Tuning an antibody against cytochrome c2

A phenylalanine sits between an isoleucine and a glycine in a loop of cytochrome c2 from Rubrivivax gelatinosus. Its aromatic ring marks a site of mixed hydrophobic and charged residues, which was the target for a series of antibody Fv variants.

Target sequence: ATPAELATKAGCAVCHQPTAKGLGPSYQEIAKKYKGQAGAPALMAERVRKGSVGIFGKLPMTPTPPARISDADLKLVIDWILKTP

Starting binder: VH: QVQLVQSGAEVKKPGASVKVSCKASGYNIASYINNWMRQAPGQGLEWMGWIVQILGLTKYADKFQGRVTFTLDTSISTAYMELSRLRSDDTAVYYCARDDYDADAPLYWGQGTLVTVSS VL: DVVMTQSPLSLPVTLGQPASISCRSSQSLETDYEGTLLHWYLQKPGQSPQLLIYKASNRASGVPDRFSGSGSGTDFTLKISRVEAEDVGVYYCMQTEYPKSTFGQGTKLEIK

The two are predicted to dock like this:
Amino acid sequence: ATPAELATKAGCAVCHQPTAKGLGPSYQEIAKKYKGQAGAPALMAERVRKGSVGIFGKLPMTPTPPARISDADLKLVIDWILKTP
Amino acid sequence: QVQLVQSGAEVKKPGASVKVSCKASGYNIASYINNWMRQAPGQGLEWMGWIVQILGLTKYADKFQGRVTFTLDTSISTAYMELSRLRSDDTAVYYCARDDYDADAPLYWGQGTLVTVSS
Amino acid sequence: DVVMTQSPLSLPVTLGQPASISCRSSQSLETDYEGTLLHWYLQKPGQSPQLLIYKASNRASGVPDRFSGSGSGTDFTLKISRVEAEDVGVYYCMQTEYPKSTFGQGTKLEIK
Repeated sequence: ATPAELATKAGCAVCHQPTAKGLGPSYQEIAKKYKGQAGAPALMAERVRKGSVGIFGKLPMTPTPPARISDADLKLVIDWILKTP
Repeated sequence: QVQLVQSGAEVKKPGASVKVSCKASGYNIASYINNWMRQAPGQGLEWMGWIVQILGLTKYADKFQGRVTFTLDTSISTAYMELSRLRSDDTAVYYCARDDYDADAPLYWGQGTLVTVSS
Repeated sequence: DVVMTQSPLSLPVTLGQPASISCRSSQSLETDYEGTLLHWYLQKPGQSPQLLIYKASNRASGVPDRFSGSGSGTDFTLKISRVEAEDVGVYYCMQTEYPKSTFGQGTKLEIK
């Protein structure tokens, strides 16, 4: 499956779109934040697993457990997001 | 065309409850943050809370916690605010408002619903 | 809760003159991604509030360019370069940075 399909299946598309802001930032906005930051993939993975509060305004990003996306597939999705122009 | 149309004015006695409706058109109410605010006569705006149904999340201002409930009926595209154990100082115009994704703030507002609580 | 404090609370202005309204938050409104989630509303007499400025400095659609916003952190300003009769009403700042949103007390602008 493509990284986009994996992200949708994991539920990321409820809040995130490739270029348009929805309830959460676009993948483009996320990639821009982490551009050039060493350790970004690990930090993003941690935020996906544990969730986050207050990063993108008043809504939390809810935790995404391994049952919804494996560690290997999550890495593919994160690498794909980080390459968003 | 986004439009929010609220139910009509209500007169209630202390101790009663009121349920204000907000019928939405032009968007899917489940996918947006739906806010409720109120404004007592001659006073400022007061945020009561929000609901975003697709995430299963609700937030209430502390002063209303335990007395207010927000619900949606997506089949008729309508949001509801119910306030219980009414007091005279709950007399206010109540507003629903939908957030804008880009602004992260209420953009589209209903016309307001006057709720009068008098003995 | 984040307290939003506006000043002045009453603002009589001569038609055609500039006006300035201050809003101070009890906590910083900085965000990592989206700018500062501080907004300005105008409530004209008998109407629902309307969004004027979002994220400190962005004019909402249809808002004249005589309205501008600035500020960051805890201190924010709304300016009207030339007050017109249609600008009469109560101006509110609002923060949506935190899960519980809050409004300022309001500033009543009137023509003197």

All structures were computed, and every effect on binding was a prediction drawn from the modelled interface, not a measurement. Numbering runs sequentially along each chain. Binder residues are labelled heavy or light, and all others belong to the target.

At the start, heavy CDR-H2 lay against Val14, Cys15, Leu23, Leu59 and Pro60. In CDR-H3, heavy Asp99 and heavy Asp104 paired with Lys58 and Lys21, while light CDR-L1 met Glu29, Lys33 and Phe56. Each trial was compared with the parent, the best design up to that point.

In trial 1, heavy p.Asp102Glu / light p.Tyr33Leu/p.Pro99Glu was expected to leave binding about as it was. Light Leu33, in CDR-L1, kept the tyrosine's contacts with Lys33 and Phe56 and exchanged Glu29 for Pro25. Neither new glutamate found a firm partner, and the parent stayed.

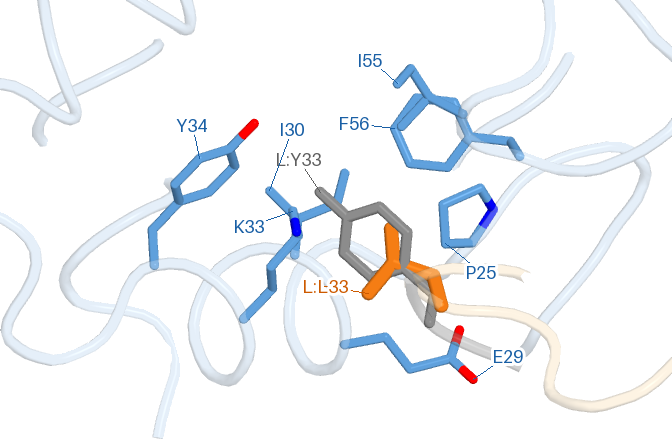
Light p.Tyr33Leu, with the old side chain gray, the new one orange, and target residues including Pro25, Lys33 and Phe56 blue. Only one of the repeated predictions is pictured each time, with dashes for its possible hydrogen bonds; the description keeps to bonds found in a majority of the models.

In trial 2, the binder with light p.Tyr33Leu/p.Glu97Ala/p.Pro99Glu was predicted to bind slightly more avidly than the parent. Light Leu33 rested on Pro25 and Lys33, while light Asp32 traded its Lys33 salt bridge for a backbone hydrogen bond with Ile55. Both CDR-L3 mutations remained peripheral, leaving the source of the small gain unclear. All three were carried forward.

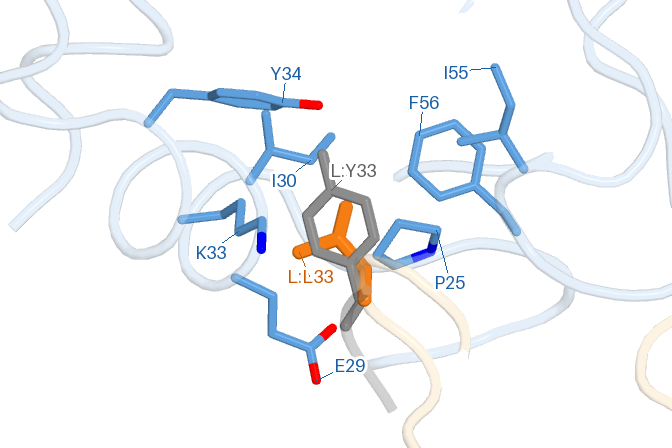
Light p.Tyr33Leu among target Pro25, Glu29, Lys33 and Phe56.

After heavy p.Ile54Val/p.Leu55Phe / light p.Thr31Val in trial 3, the binder was predicted to bind more loosely. Heavy Leu55 had nestled against Cys15, Leu23 and Leu59, whereas phenylalanine met Thr62 instead, perhaps because its rigid ring fitted that patch poorly. Heavy Val54 still reached Val14 and light Val31 leaned on Phe56, but the set was dropped.

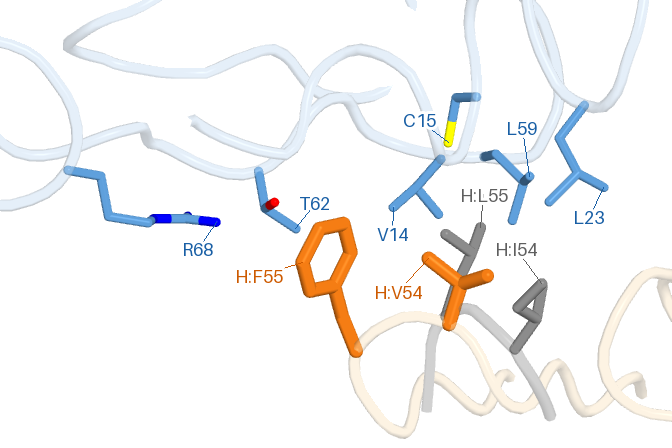
Heavy p.Ile54Val/p.Leu55Phe with target Val14, Cys15, Leu23, Leu59 and Thr62.

When trial 4 introduced heavy p.Asp99Ser, predicted binding went down. The aspartate had formed a salt bridge with Lys58, and the short, neutral serine made no lasting contact. Heavy Asp104 picked up the lysine, apparently without making up the loss, so the parent was retained.

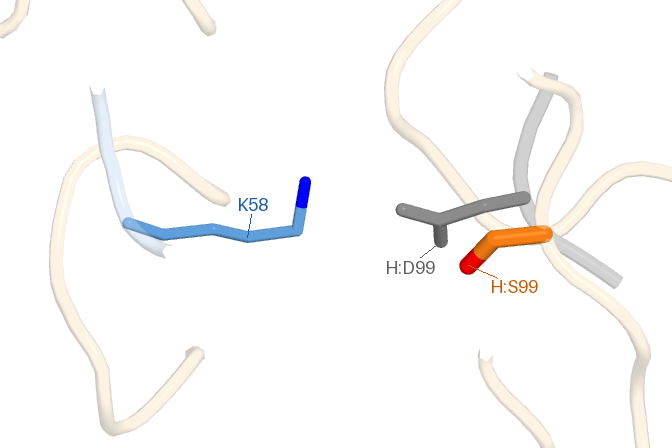
Heavy p.Asp99Ser beside target Lys58.

In trial 5, heavy p.Tyr101Leu / light p.Asp32Glu was expected to make little difference to binding. Heavy Leu101 preserved the backbone hydrogen bond to Lys21 and the packing against Gly22 and Leu23. Light Glu32 gave up Ile55 and Phe56 but reached Lys33, Tyr34 and Arg47. A flat result can mean two neutral changes or two that cancel. The pair was not adopted.

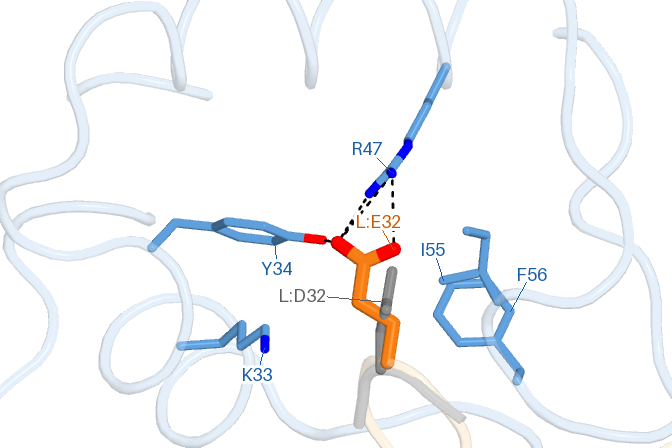
Light p.Asp32Glu with target Lys33, Tyr34 and Arg47.

In trial 6, the binder with heavy p.Asn35Tyr/p.Trp50Gln/p.Tyr101Trp was predicted to bind less avidly than the parent. Heavy Trp101 kept the tyrosine's contacts, and heavy position 35 remained marginal. Heavy Gln50, however, only grazed Lys58 and Leu59, where tryptophan had supplied a broad packing surface. That loss was a plausible cause, though it was not isolated.

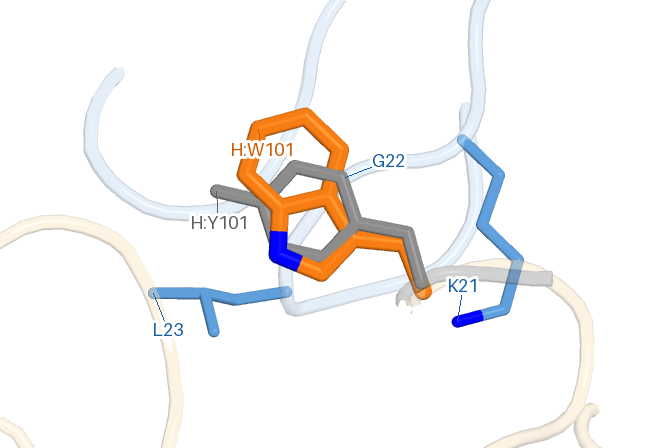
Heavy p.Tyr101Trp against target Lys21, Gly22 and Leu23.

After light p.Asp32Glu alone in trial 7, the binder was predicted to bind tighter, and it became the parent. Glutamate is one methylene longer than aspartate, which seemingly let it form a salt bridge with Arg47 and a hydrogen bond with Tyr34 while its backbone still held Ile55. By comparison, heavy Leu101 had probably cancelled this benefit in trial 5, despite its similar contacts.

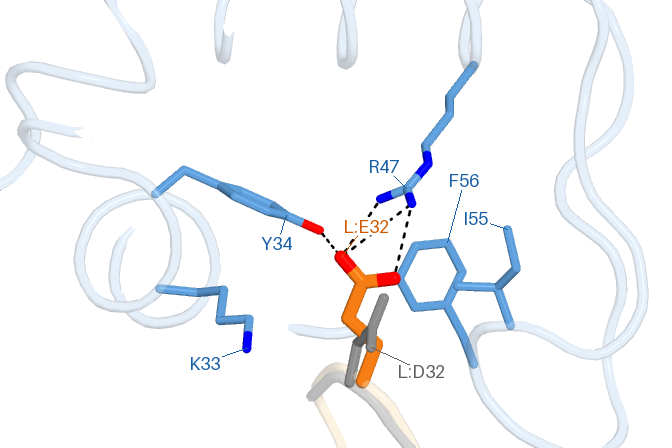
Light p.Asp32Glu among target Tyr34, Arg47, Ile55 and Phe56.

With light p.Glu32Asp/p.Glu99Tyr in trial 8, computed binding fell. Light Asp32 formed salt bridges with Lys33 and Arg47 but lost Tyr34, Ile55 and Phe56, while light Tyr99 settled against Ile55 and Pro60. This suggested that charge pairing was only part of the glutamate's value, although the new tyrosine may also have carried a cost.

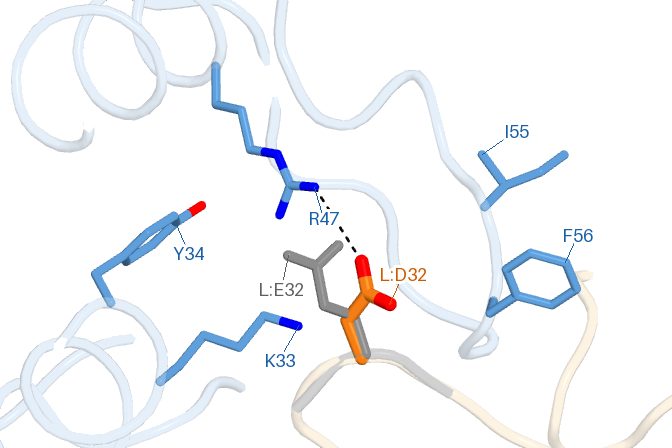
Light p.Glu32Asp with target Lys33, Tyr34, Arg47 and Ile55.

In trial 9, heavy p.Tyr101Asp / light p.Leu33Glu/p.Tyr98Met was expected to weaken binding greatly. The binder could not be placed reliably, so no new contacts could be read. In the parent, heavy Tyr101 covered Gly22 and Leu23, and light Leu33 lay among Pro25, Ile30, Lys33 and Phe56. Burying carboxylates on such largely nonpolar surfaces would probably be costly.

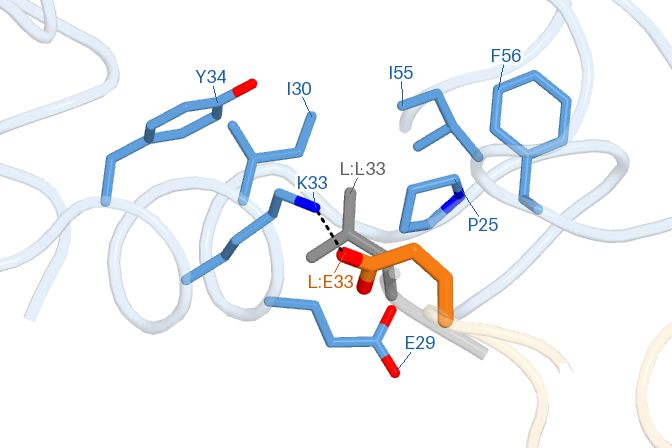
Light p.Leu33Glu with target Pro25, Glu29, Ile30 and Phe56.

In trial 10, the binder with heavy p.Ser31Ile / light p.Leu33Ile was predicted to bind about as avidly as the parent. Light Ile33 touched the same residues as leucine, suggesting that either aliphatic shape fitted. Heavy position 31, in CDR-H1, still only skimmed Leu23. Neither mutation was kept.

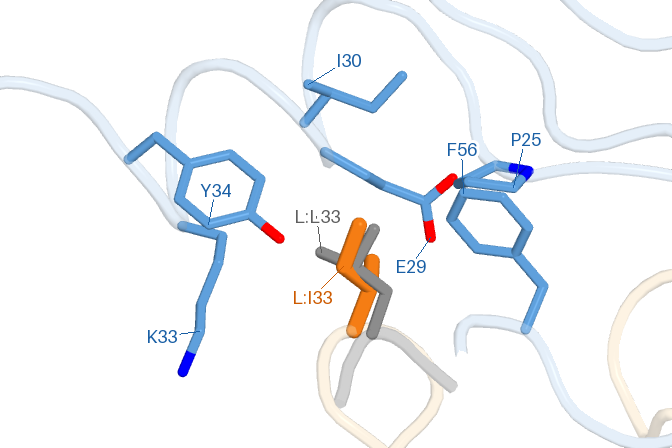
Light p.Leu33Ile among target Pro25, Ile30, Lys33 and Phe56.

After heavy p.Ser31Tyr in trial 11, the modelled binder likely bound as before. Even a large aromatic ring made no more than the serine's glancing contact with Leu23. The position appeared to lie too far out on the rim to matter much, and serine remained.

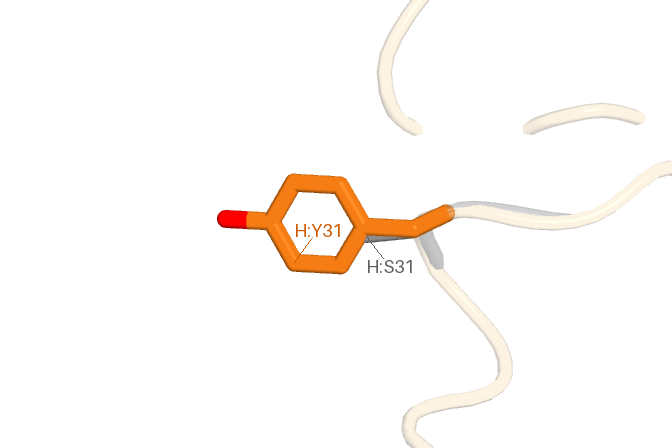
Heavy p.Ser31Tyr, with no target residue near enough to be drawn.

When trial 12 introduced heavy p.Tyr101Leu / light p.Leu33Tyr/p.Ala97Glu, predicted binding dropped sharply. Light Tyr33 added hydrogen bonds to the backbone of Glu29, Ile30 and Ile55, but neighbouring light Glu32 lost its own to Tyr34 and Ile55. Contacts at the other two mutated positions were unchanged. The ring may have disturbed the glutamate, compounding the suspected cost of heavy Leu101.

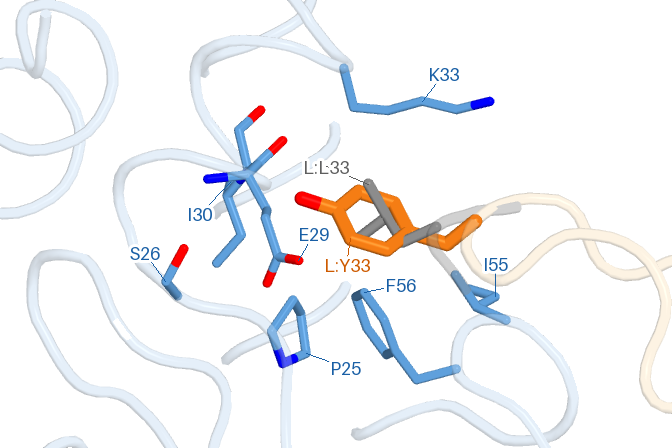
Light p.Leu33Tyr with target Glu29, Ile30, Lys33 and Ile55.

In trial 13, heavy p.Asp102Gln was expected to leave binding essentially unchanged. Both side chains merely brushed Lys21, so the charge at this CDR-H3 position seemed dispensable, unlike that of heavy Asp99. The parent stayed.

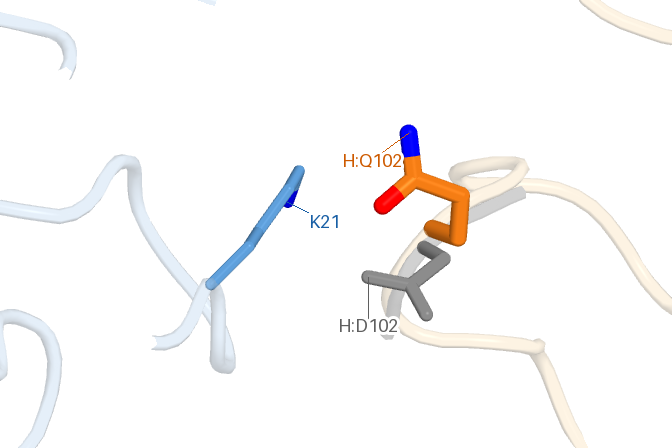
Heavy p.Asp102Gln near target Lys21.

In trial 14, the binder with light p.Glu34Gly/p.Tyr98Phe was predicted to bind more avidly than the parent. Light Glu34 had paired with Lys21 but also sat near the negative Glu29. Glycine removed both interactions, and light Leu33 gained packing and a backbone hydrogen bond with Ile55. Less repulsion or a more pliable loop could explain the gain, though light Phe98, still at the fringe of Lys58, may have contributed. Both were carried forward.

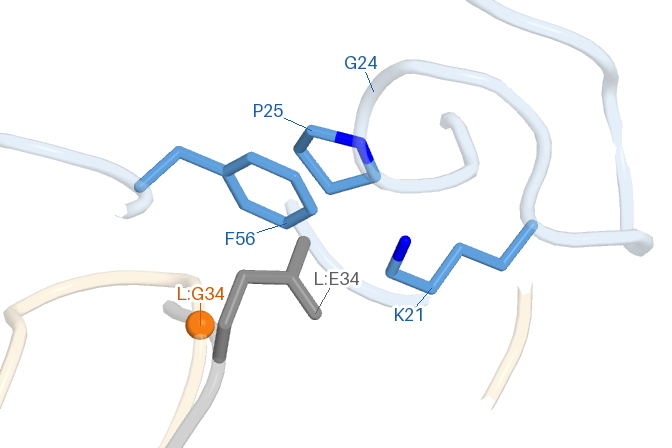
Light p.Glu34Gly with target Lys21, Gly24, Pro25 and Phe56.

After light p.Gly34Ser/p.Ala97Lys in trial 15, the modelled binder likely held on more loosely. Light Ser34 hydrogen-bonded to the Phe56 backbone and light Lys97 made a backbone bond with Lys58, yet light Glu32 lost its backbone bond with Ile55, and light positions 32 and 33 stopped packing against Tyr34. Serine may have reshaped the loop, or a positive charge may have been unwelcome near Lys58.

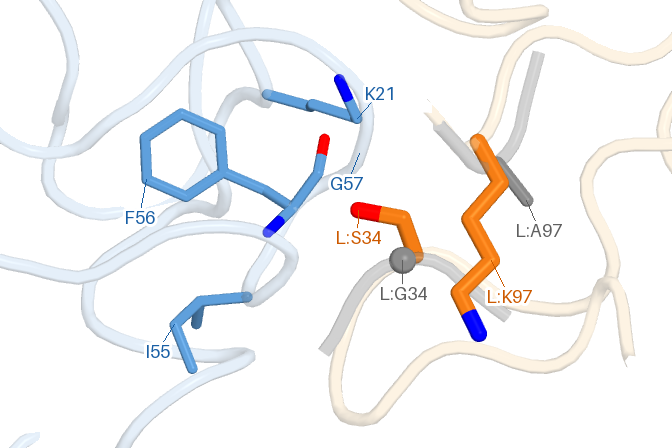
Light p.Gly34Ser/p.Ala97Lys with target Lys21, Ile55, Phe56 and Gly57.

With light p.Glu32Tyr/p.Leu37Ser in trial 16, computed binding fell steeply. Light Tyr32 packed widely and hydrogen-bonded to Arg47, but the salt bridge and the hydrogen bond to Tyr34 were gone. Light Ser37 lost the leucine's faint touch on Phe56 and Gly57, and light Leu33 slipped off Ile30 and Tyr34. Lost charge pairing and weaker support for the loop were both possible causes.

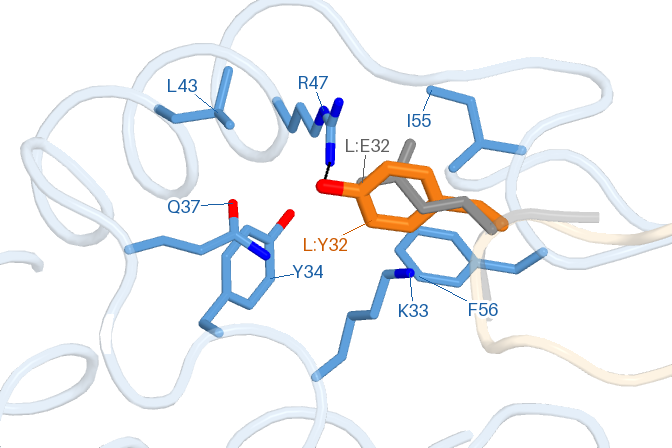
Light p.Glu32Tyr among target Lys33, Tyr34, Arg47 and Ile55.

The best design overall came from trial 14. It combined the starting heavy chain with light p.Asp32Glu/p.Tyr33Leu/p.Glu34Gly/p.Glu97Ala/p.Tyr98Phe/p.Pro99Glu and was predicted to bind far better than the start, with moderate confidence in its interface.

Final binder: VH: QVQLVQSGAEVKKPGASVKVSCKASGYNIASYINNWMRQAPGQGLEWMGWIVQILGLTKYADKFQGRVTFTLDTSISTAYMELSRLRSDDTAVYYCARDDYDADAPLYWGQGTLVTVSS VL: DVVMTQSPLSLPVTLGQPASISCRSSQSLETELGGTLLHWYLQKPGQSPQLLIYKASNRASGVPDRFSGSGSGTDFTLKISRVEAEDVGVYYCMQTAFEKSTFGQGTKLEIK

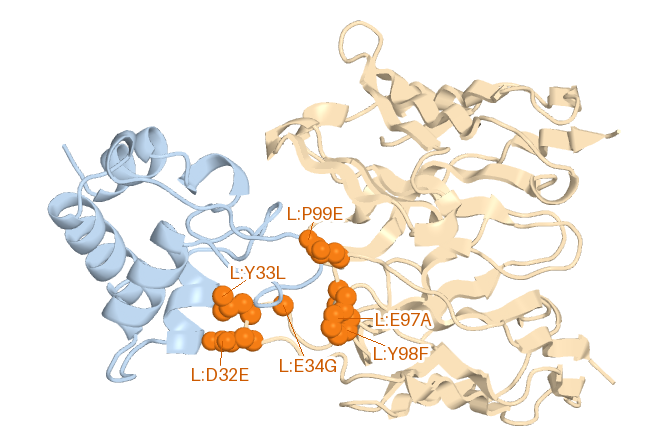
The whole final complex, with the target pale blue, the binder pale orange and side chains that differ from the start as orange spheres.

On the light chain, the predictions favored glutamate at position 32 to reach Tyr34 and Arg47, and leucine or isoleucine at 33 against Pro25 and Ile30, with the loop backbone bonded to Ile55. They also favored glycine at light 34, although that position was only ever changed alongside another.

On the heavy chain, they favored keeping an acid at 99 for Lys58. With less certainty, they favored tryptophan at 50, leucine at 55 and tyrosine at 101 over the surface around Leu23 and Leu59, while heavy 31 and 102 tolerated the substitutions tried. The changes to avoid appeared to be polar or charged replacements for these packing residues, and new contacts gained at the expense of those made by light Glu32.